# Fitting a helical minibinder to a basic protein surface

A surface rich in arginine and lysine poses a chemical problem. Its charged groups are flexible and well hydrated, so a binder must repay the cost of immobilizing them and displacing their water. Here that surface belongs to a uracil-DNA glycosylase-like domain-containing protein from the Parcubacteria group.

Target sequence: MGTQPVLLVVLQCPWKRGKLQKWHPAVWRKEFRASRTGTCLFREVLPLRLYRIRFANANPLLADMPSGVFPPDAAHIKRRIRAVHQNIILVCGAVAKESLRKLVPGVPIVLMPHPASRSLSKETTKKIKKRLVRRHSFS

Starting 75-residue minibinder: QSIRDSPELAPMVREIMKLIGLDSPEAVKEIIKFGRVSKTDKEFKSAVMDYYKGSDNETQNTMEDFADGLIEDLQ

Predicted starting complex, target first:
């Protein structure tokens, strides 16, 4: 059963040094789900009944600090997009947006502020969720 | 060249499954077996997904990511 469309969420979230030498999506997903950023997305934004949710970090190599020292990695994002076969992309924050700047994914893109942004309001998360719901209905 | 020949297969399965909290001895043994017997990456991924087909959606999504990541890392 794989009839639900796939929503790929692209964002930059820190990764703790020393767990793995490079990004592994299953390990990152578990850590992300437990984070403040992940909690916000799952509770406030993602229409979990309508989409299968897959993730990509904008750079698979992470620094010790939240801001990181690595630029967004467009090659990594391009490979992830090709592997996931998503129907729609949610792009969260400026680092993720830059990772997609030169790509033409061929599917709708919805932009939002990074979920950890202090300026992100509940009104905005509701609007983003409504857009994701409308995109599902429109397809 | 293929995951079935990789000496890193068993240690990586053990490490990653422990990190995601799905590392029962039986599950780890079966996943390693799938890696050793599968002729292609697609066969391996299908075996993993079939093993978890009765699990909740989050477990299935996690194990799909597991298979994709393991295939990428062991190439």
């Amino acid at each position: 059963m794989g009839t639900q469309p796939v929503l790929l969420v692209v964002l930059q979230c820190p990764w703790k040094r020393g767990k793995l030498q490079k990004w592994h999506p299953a390990v990152w997903r578990k850590e992300f789900r437990a984070s403040r950023t992940g909690t916000c997305l799952f509770r406030e934004v993602l229409p979990l009944r309508l989409y299968r949710i897959r993730f990509a970090n904008a750079n698979p190599l992470l620094a010790d600090m939240p801001s990181g020292v690595f630029p967004p990695d467009a090659a990594h994002i391009k490979r992830r997009i090709r592997a996931v076969h998503q129907n729609i992309i949610l792009v969260c924050g400026a680092v993720a947006k830059e990772s997609l700047r030169k790509l033409v994914p061929g599917v709708p893109i919805v932009l939002m502020p990074h979920p950890a942004s202090r300026s992100l309001s509940k009104e905005t998360t509701k609007k983003i969720k409504k857009r994701l719901v409308r995109r599902h209905s429109f397809s | 060249q293929s995951i079935r020949d990789s000496p890193e297969l068993a240690p990586m399965v053990r490490e990653i499954m422990k990190l995601i909290g799905l590392d029962s001895p039986e599950a780890v043994k079966e996943i390693i077996k799938f890696g050793r017997v599968s002729k292609t990456d697609k066969e391996f991924k299908s075996a993993v997904m079939d093993y978890y087909k009765g699990s909740d959606n989050e477990t299935q999504n996690t194990m799909e990511d597991f298979a994709d990541g393991l295939i990428e890392d062991l190439q």

All structures and binding effects described here are computed, and none has been measured. Each candidate is made by changing the incumbent, the best binder so far, and is compared with it. The starting design meets the target mainly through its first and fourth helices.

## p.Asp68Asn and p.Leu70Ile

On helix 4, Asp68 forms a salt bridge with target Arg54, and Leu70 shares a backbone hydrogen bond with target His24. Versus the incumbent, the candidate is predicted to bind far worse. No reliable bound arrangement emerges. Either lost charge or β-branching within the helix could be responsible.

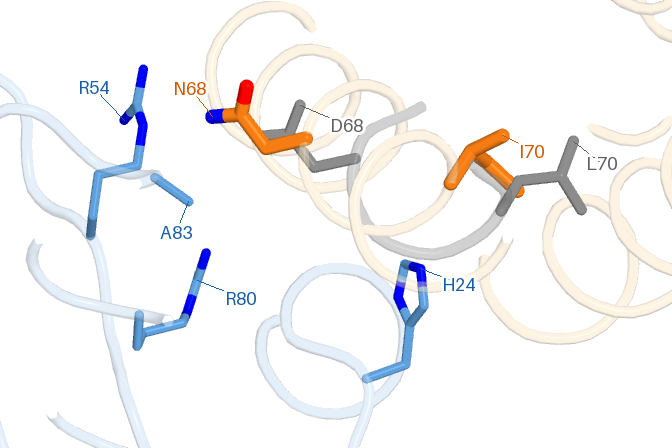
The changes p.Asp68Asn and p.Leu70Ile, old side chains gray and new orange, with target His24, Arg54, Arg80 and Ala83 in blue. Here and below, any dashes link polar atoms that lie close in one sampled model; the description keeps to bonds found in a majority of the models.

## p.Phe66Leu

Phe66, on helix 4, rests against target His24. The expectation is that p.Phe66Leu greatly weakens binding. The binder's placement becomes uncertain, perhaps because leucine offers the histidine no flat aromatic face.

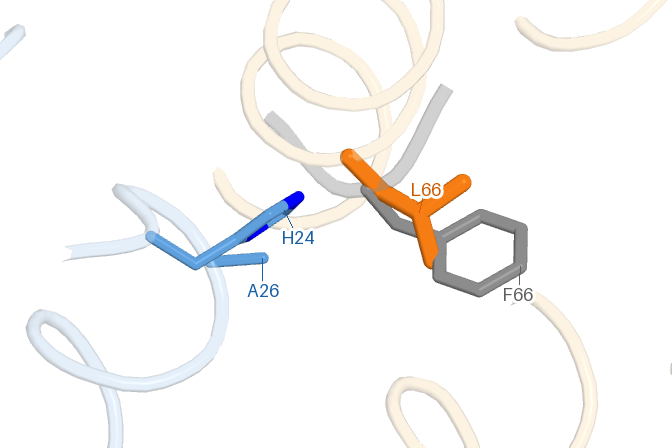
The change p.Phe66Leu, with target His24 and Ala26.

## p.Glu15Leu and p.Leu19Met

On helix 1, Glu15 has no consistent partner, while Leu19 lies against target Val27. Modelled against the target, this candidate shows essentially no change in affinity, and the incumbent stays. Leu15 also lacks a partner; Met19 keeps the valine contact and adds a backbone hydrogen bond to target Lys30. Methionine appears to be an adequate substitute here.

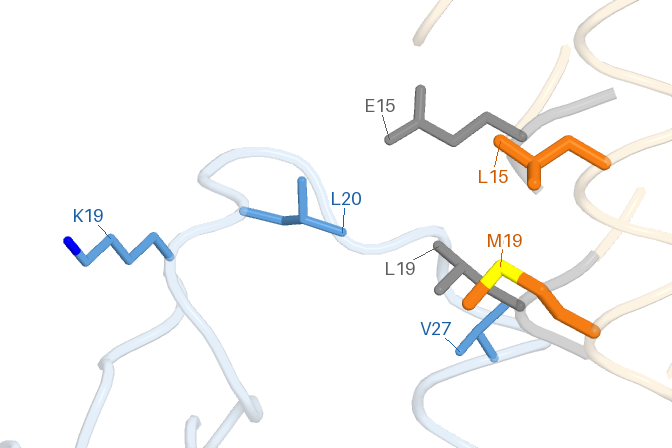
The changes p.Leu19Met and p.Glu15Leu, with target Lys19, Leu20 and Val27.

## p.Ile16Gln and p.Asn61Tyr

Ile16 of helix 1 touches target His24; Asn61 of helix 4 lies against target Arg29 and hydrogen-bonds to target Arg52. According to the prediction, the candidate binds far worse than the incumbent. Its contacts cannot be assigned with confidence. Polarity at 16 and bulk at 61 are both plausible causes.

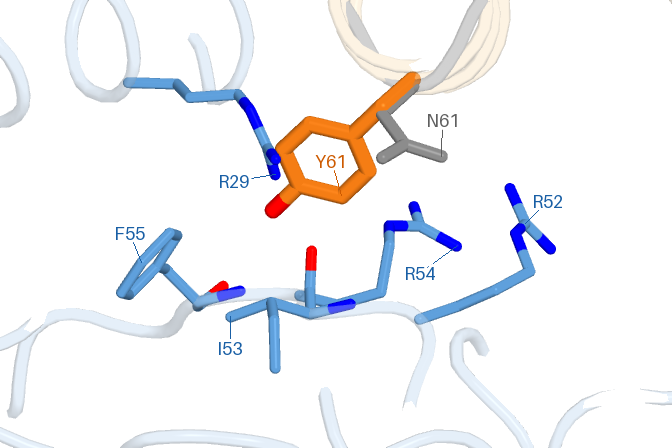
The change p.Asn61Tyr, laid onto the earlier design's pose, with target Arg29, Arg52, Ile53, Arg54 and Phe55.

## p.Ile20Glu and p.Phe66Gln

Ile20 of helix 1 covers target Ala26 and Val27, and Phe66 meets target His24. These changes are expected to lower affinity sharply. The model finds no dependable complex. Both make a nonpolar contact polar, and their effects cannot be separated.

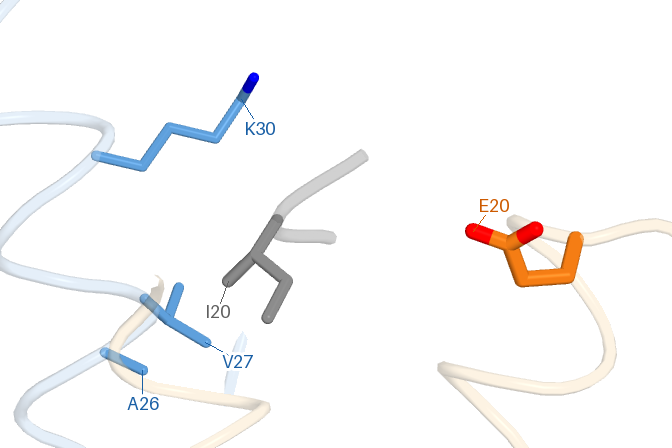
The change p.Ile20Glu, laid onto the earlier design's pose, with target Ala26, Val27 and Lys30.

## p.Asp65Asn

Asp65, on helix 4, sits against target Pro25 and Ala26 and pairs with target Arg29, Arg54 and Arg80. Versus the incumbent, p.Asp65Asn is predicted to bind much worse, with no well-defined pose. Asparagine is nearly the same size but neutral, which suggests that the charge matters.

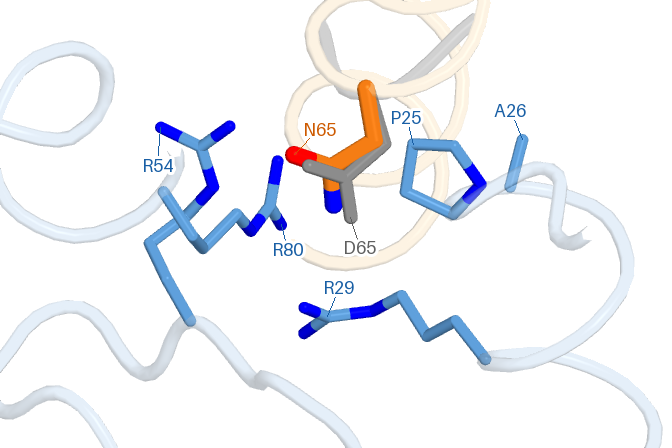
The change p.Asp65Asn, laid onto the earlier design's pose, with target Pro25, Ala26, Arg29, Arg54 and Arg80.

## p.Gly69Asn

Gly69, on helix 4, only grazes target His24 and Pro25. The expectation is that p.Gly69Asn severely weakens binding. Docking becomes uncertain, possibly because the helix passes too near the target to admit a side chain.

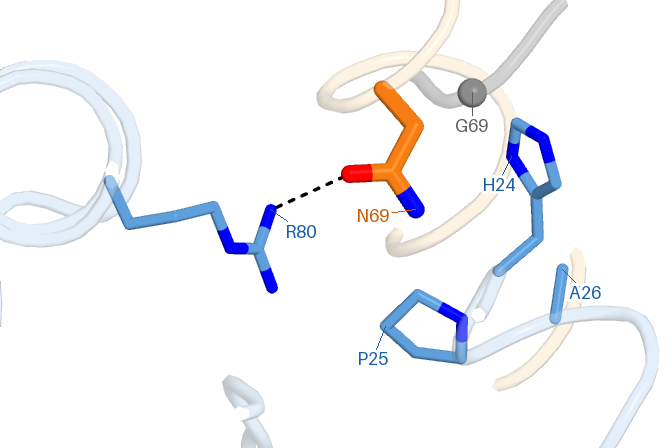
The change p.Gly69Asn, with target His24, Pro25, Ala26 and Arg80.

## p.Asp65Glu

This change lengthens Asp65, the partner of target Arg29, Arg54 and Arg80, by a methylene group. The computed result is a large loss in affinity, without a trustworthy pose. Charge alone seems insufficient: the carboxylate probably needs aspartate's shorter reach.

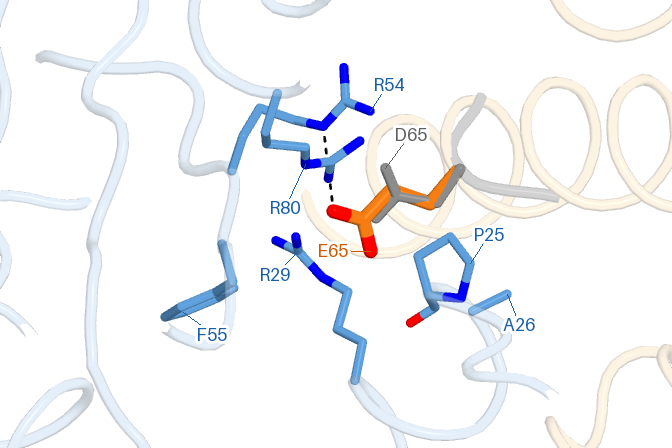
The change p.Asp65Glu, with target Pro25, Ala26, Arg29, Arg54, Phe55 and Arg80.

## p.Gly69Ala

Alanine adds just a methyl group where Gly69 skirts target His24 and Pro25. According to the prediction, this candidate binds far worse. It too cannot be placed reliably. Alanine usually stabilizes helices relative to glycine, so crowding is the likelier explanation.

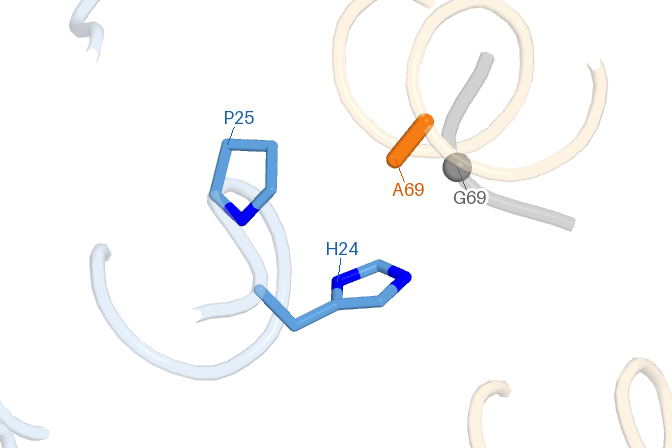
The change p.Gly69Ala, with target His24 and Pro25.

## p.Leu19Trp

A large indole replaces the Leu19 side chain beside target Val27. The change is expected to lower affinity, and the bound geometry is unresolved. A position that accepts leucine and methionine may lack room for a rigid double ring.

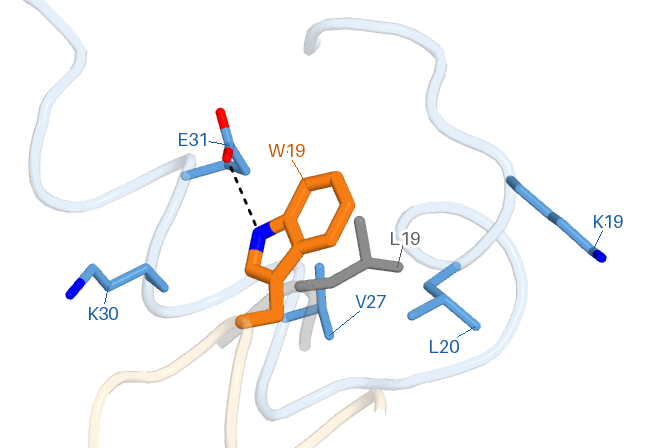
The change p.Leu19Trp, with target Lys19, Leu20, Val27, Lys30 and Glu31.

## p.Leu70Phe

Leu70, with its backbone hydrogen bond to target His24, becomes aromatic. Versus the incumbent, still the starting design, p.Leu70Phe is predicted to bind better and is carried forward.

Phe70 only brushes the histidine. Elsewhere, binder Asn57 gains a hydrogen bond to target Gln4, and binder Asn61 reaches target Arg54 and the backbone of target Ile53. Binder Asp73 loses its salt bridge to target Lys22. The benefit may therefore be indirect, through a reseating of helix 4.

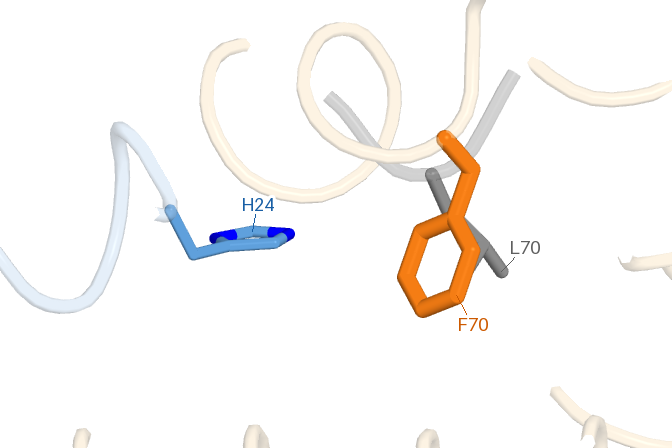
The change p.Leu70Phe, with target His24.

## p.Glu64Tyr and p.Asp73Asn

Glu64 of helix 4 forms salt bridges with target Arg52 and Arg54; Asp73, in the terminal loop, now just grazes target Arg79. The expectation is that these changes greatly weaken binding.

Tyr64 lies against target Arg54 without either bridge, and Asn73 brushes target Trp23 and His24. Binder Asp65 and Asp68 lose bridges to target Arg80 and Arg54, respectively, while Asn61 trades packing for a hydrogen bond to the latter. The disruption seems to spread through the charged network.

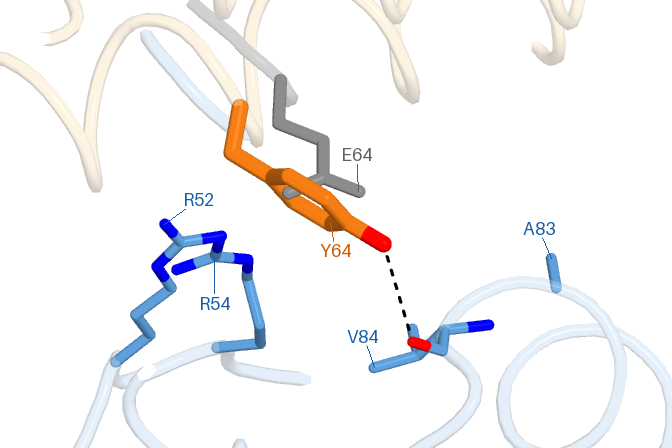
The change p.Glu64Tyr, with target Arg52, Arg54, Ala83 and Val84.

## p.Glu64Tyr alone

Here only Glu64, the partner of target Arg52 and Arg54, is replaced. Modelling gives a large loss in affinity and no credible pose. The tyrosine is thus damaging by itself, probably because it removes a carboxylate shared by both arginines.

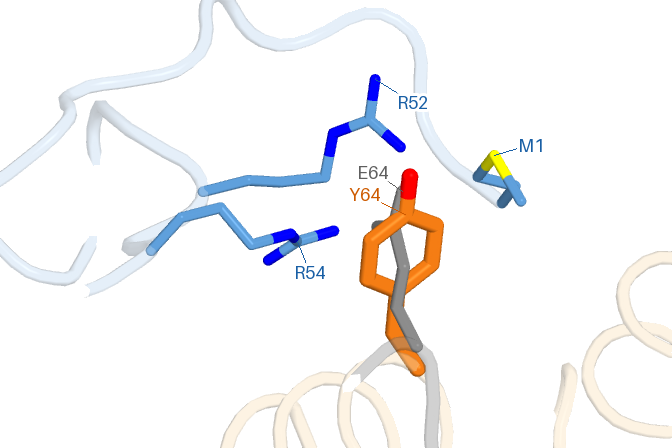
The change p.Glu64Tyr, with target Met1, Arg52 and Arg54.

## p.Thr62Tyr

Thr62, on helix 4, scarcely reaches target Ala26 and Arg29. According to the prediction, p.Thr62Tyr binds better, and it joins Phe70 in the incumbent.

Tyr62 lies against target Arg29 and Lys30. Binder Asn61 shifts its packing from target Arg54 to Ile53, and binder Asp65 loses its bridge to target Arg80. The ring probably fills underused space along the long basic side chains, and here it replaces no acid.

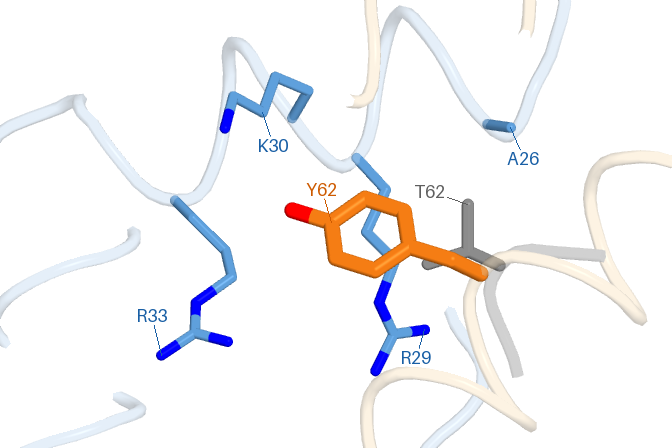
The change p.Thr62Tyr, with target Ala26, Arg29, Lys30 and Arg33.

## p.Glu58Asp

Glu58, on helix 4, pairs with target Arg29 and Arg33 and rests against the latter. Shortening it is expected to lower affinity. Asp58 keeps only the bridge to target Arg33, apparently falling short of the other arginine.

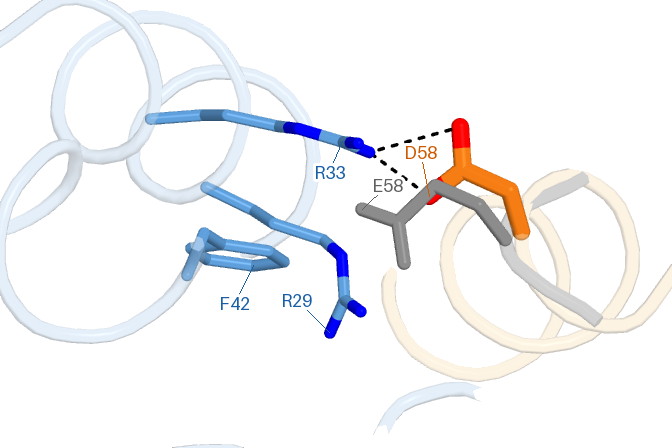
The change p.Glu58Asp, with target Arg29, Arg33 and Phe42.

## p.Asp68Phe and p.Phe70Ile

In the incumbent, Asp68 bridges target Arg54 and Arg80, and Phe70 lightly touches target His24. Versus that design, the candidate is predicted to bind far worse. Its pose is uncertain, and losing either the acid or the ring at 70 could contribute.

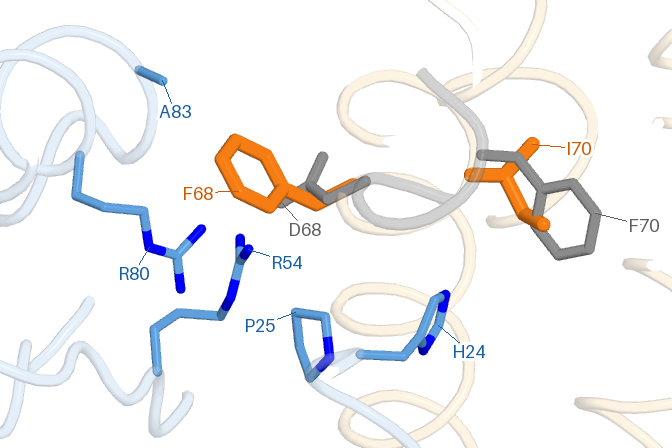
The changes p.Asp68Phe and p.Phe70Ile, with target His24, Pro25, Arg54, Arg80 and Ala83.

## p.Asp65Val

Asp65 now bridges target Arg29 and Arg54 while touching target Pro25 and Ala26. The expectation is that valine greatly weakens binding. Val65 contacts target Pro25, Ala26 and Arg54 but forms no salt bridges, and binder Asn61 loses its hydrogen bonds to target Arg52 and Ile53. Nonpolar contact apparently cannot replace a well-placed charge.

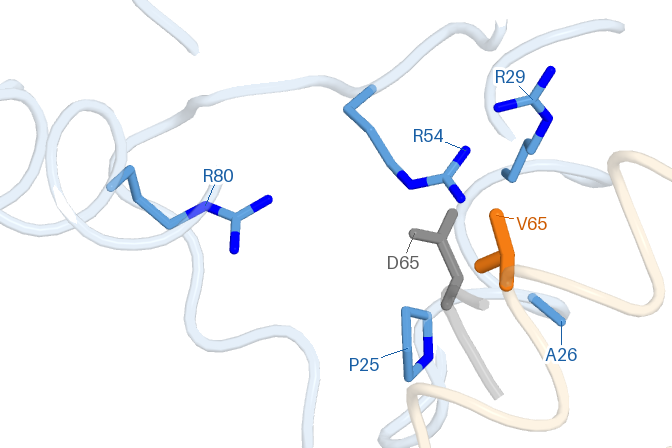
The change p.Asp65Val, with target Pro25, Ala26, Arg29, Arg54 and Arg80.

## p.Phe66Met

Phe66 now has both packing contact and a backbone hydrogen bond with target His24. For methionine, the computed result is a large loss in affinity. Both interactions persist, so the contacts do not explain it. Together with the leucine result, this suggests a preference for the aromatic ring.

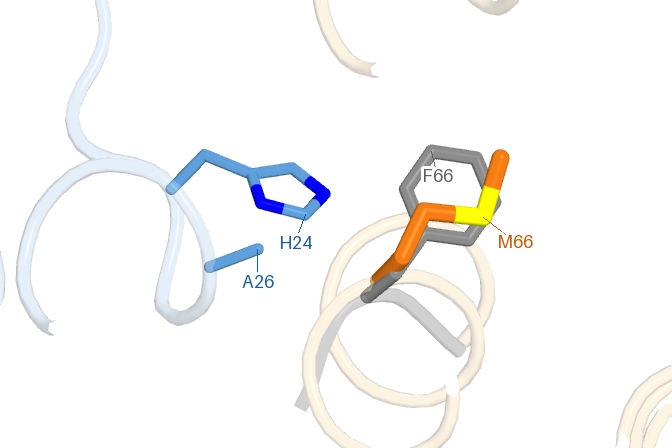
The change p.Phe66Met, with target His24 and Ala26.

## p.Glu58Asp and p.Asn61Asp

Glu58 bridges target Arg29 and Arg33. Asn61 nestles among target Arg29, Arg52 and Ile53, hydrogen-bonding to the last two. According to the prediction, this candidate binds better, and both changes are kept.

Asp58 again pairs only with target Arg33. Asp61 retains its packing and its hydrogen bond to the target Ile53 backbone, and forms salt bridges with target Arg29 and Arg52. Because p.Glu58Asp alone is unfavorable, the gain points to Asp61, which plausibly takes over the arginine that Asp58 releases.

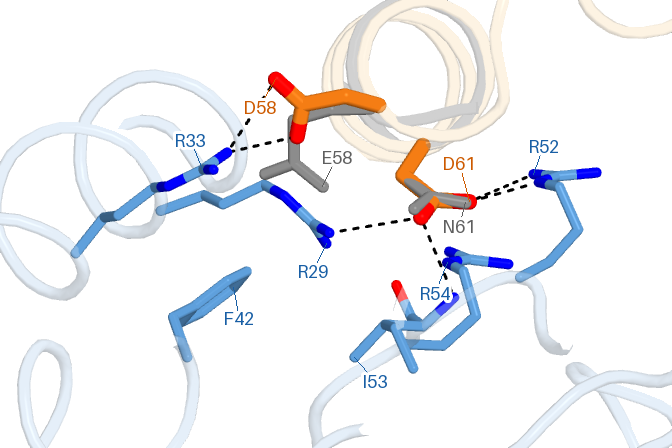
The changes p.Asn61Asp and p.Glu58Asp, with target Arg29, Arg33, Phe42, Arg52, Ile53 and Arg54.

## What this target wants

The best design carries p.Glu58Asp, p.Asn61Asp, p.Thr62Tyr and p.Leu70Phe. It is predicted to bind far better than the start, with a confidently modelled interface.

Final sequence: QSIRDSPELAPMVREIMKLIGLDSPEAVKEIIKFGRVSKTDKEFKSAVMDYYKGSDNDTQDYMEDFADGFIEDLQ

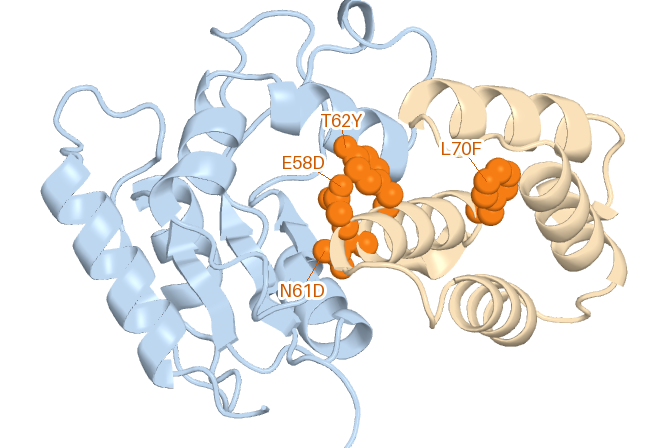
The final complex, target pale blue and binder pale orange, with side chains that differ from the start as orange spheres.

The predictions favor an acidic face on helix 4, with binder positions 58, 61, 64, 65 and 68 meeting target Arg29, Arg33, Arg52, Arg54 and Arg80. Reach appears to matter alongside charge: position 65 prefers aspartate to every alternative tried, whereas aspartate at 58 is favored only in company with Asp61.

Beside the acids, they favor aromatic rings, with Tyr62 against target Arg29 and Lys30, and Phe66 and Phe70 at target His24. On helix 1, moderately sized nonpolar residues at 16, 19 and 20 cover target His24, Ala26 and Val27. The predictions argue against any replacement tried for Gly69, tryptophan at 19, tyrosine in place of Glu64, and aliphatic substitutes for Phe66.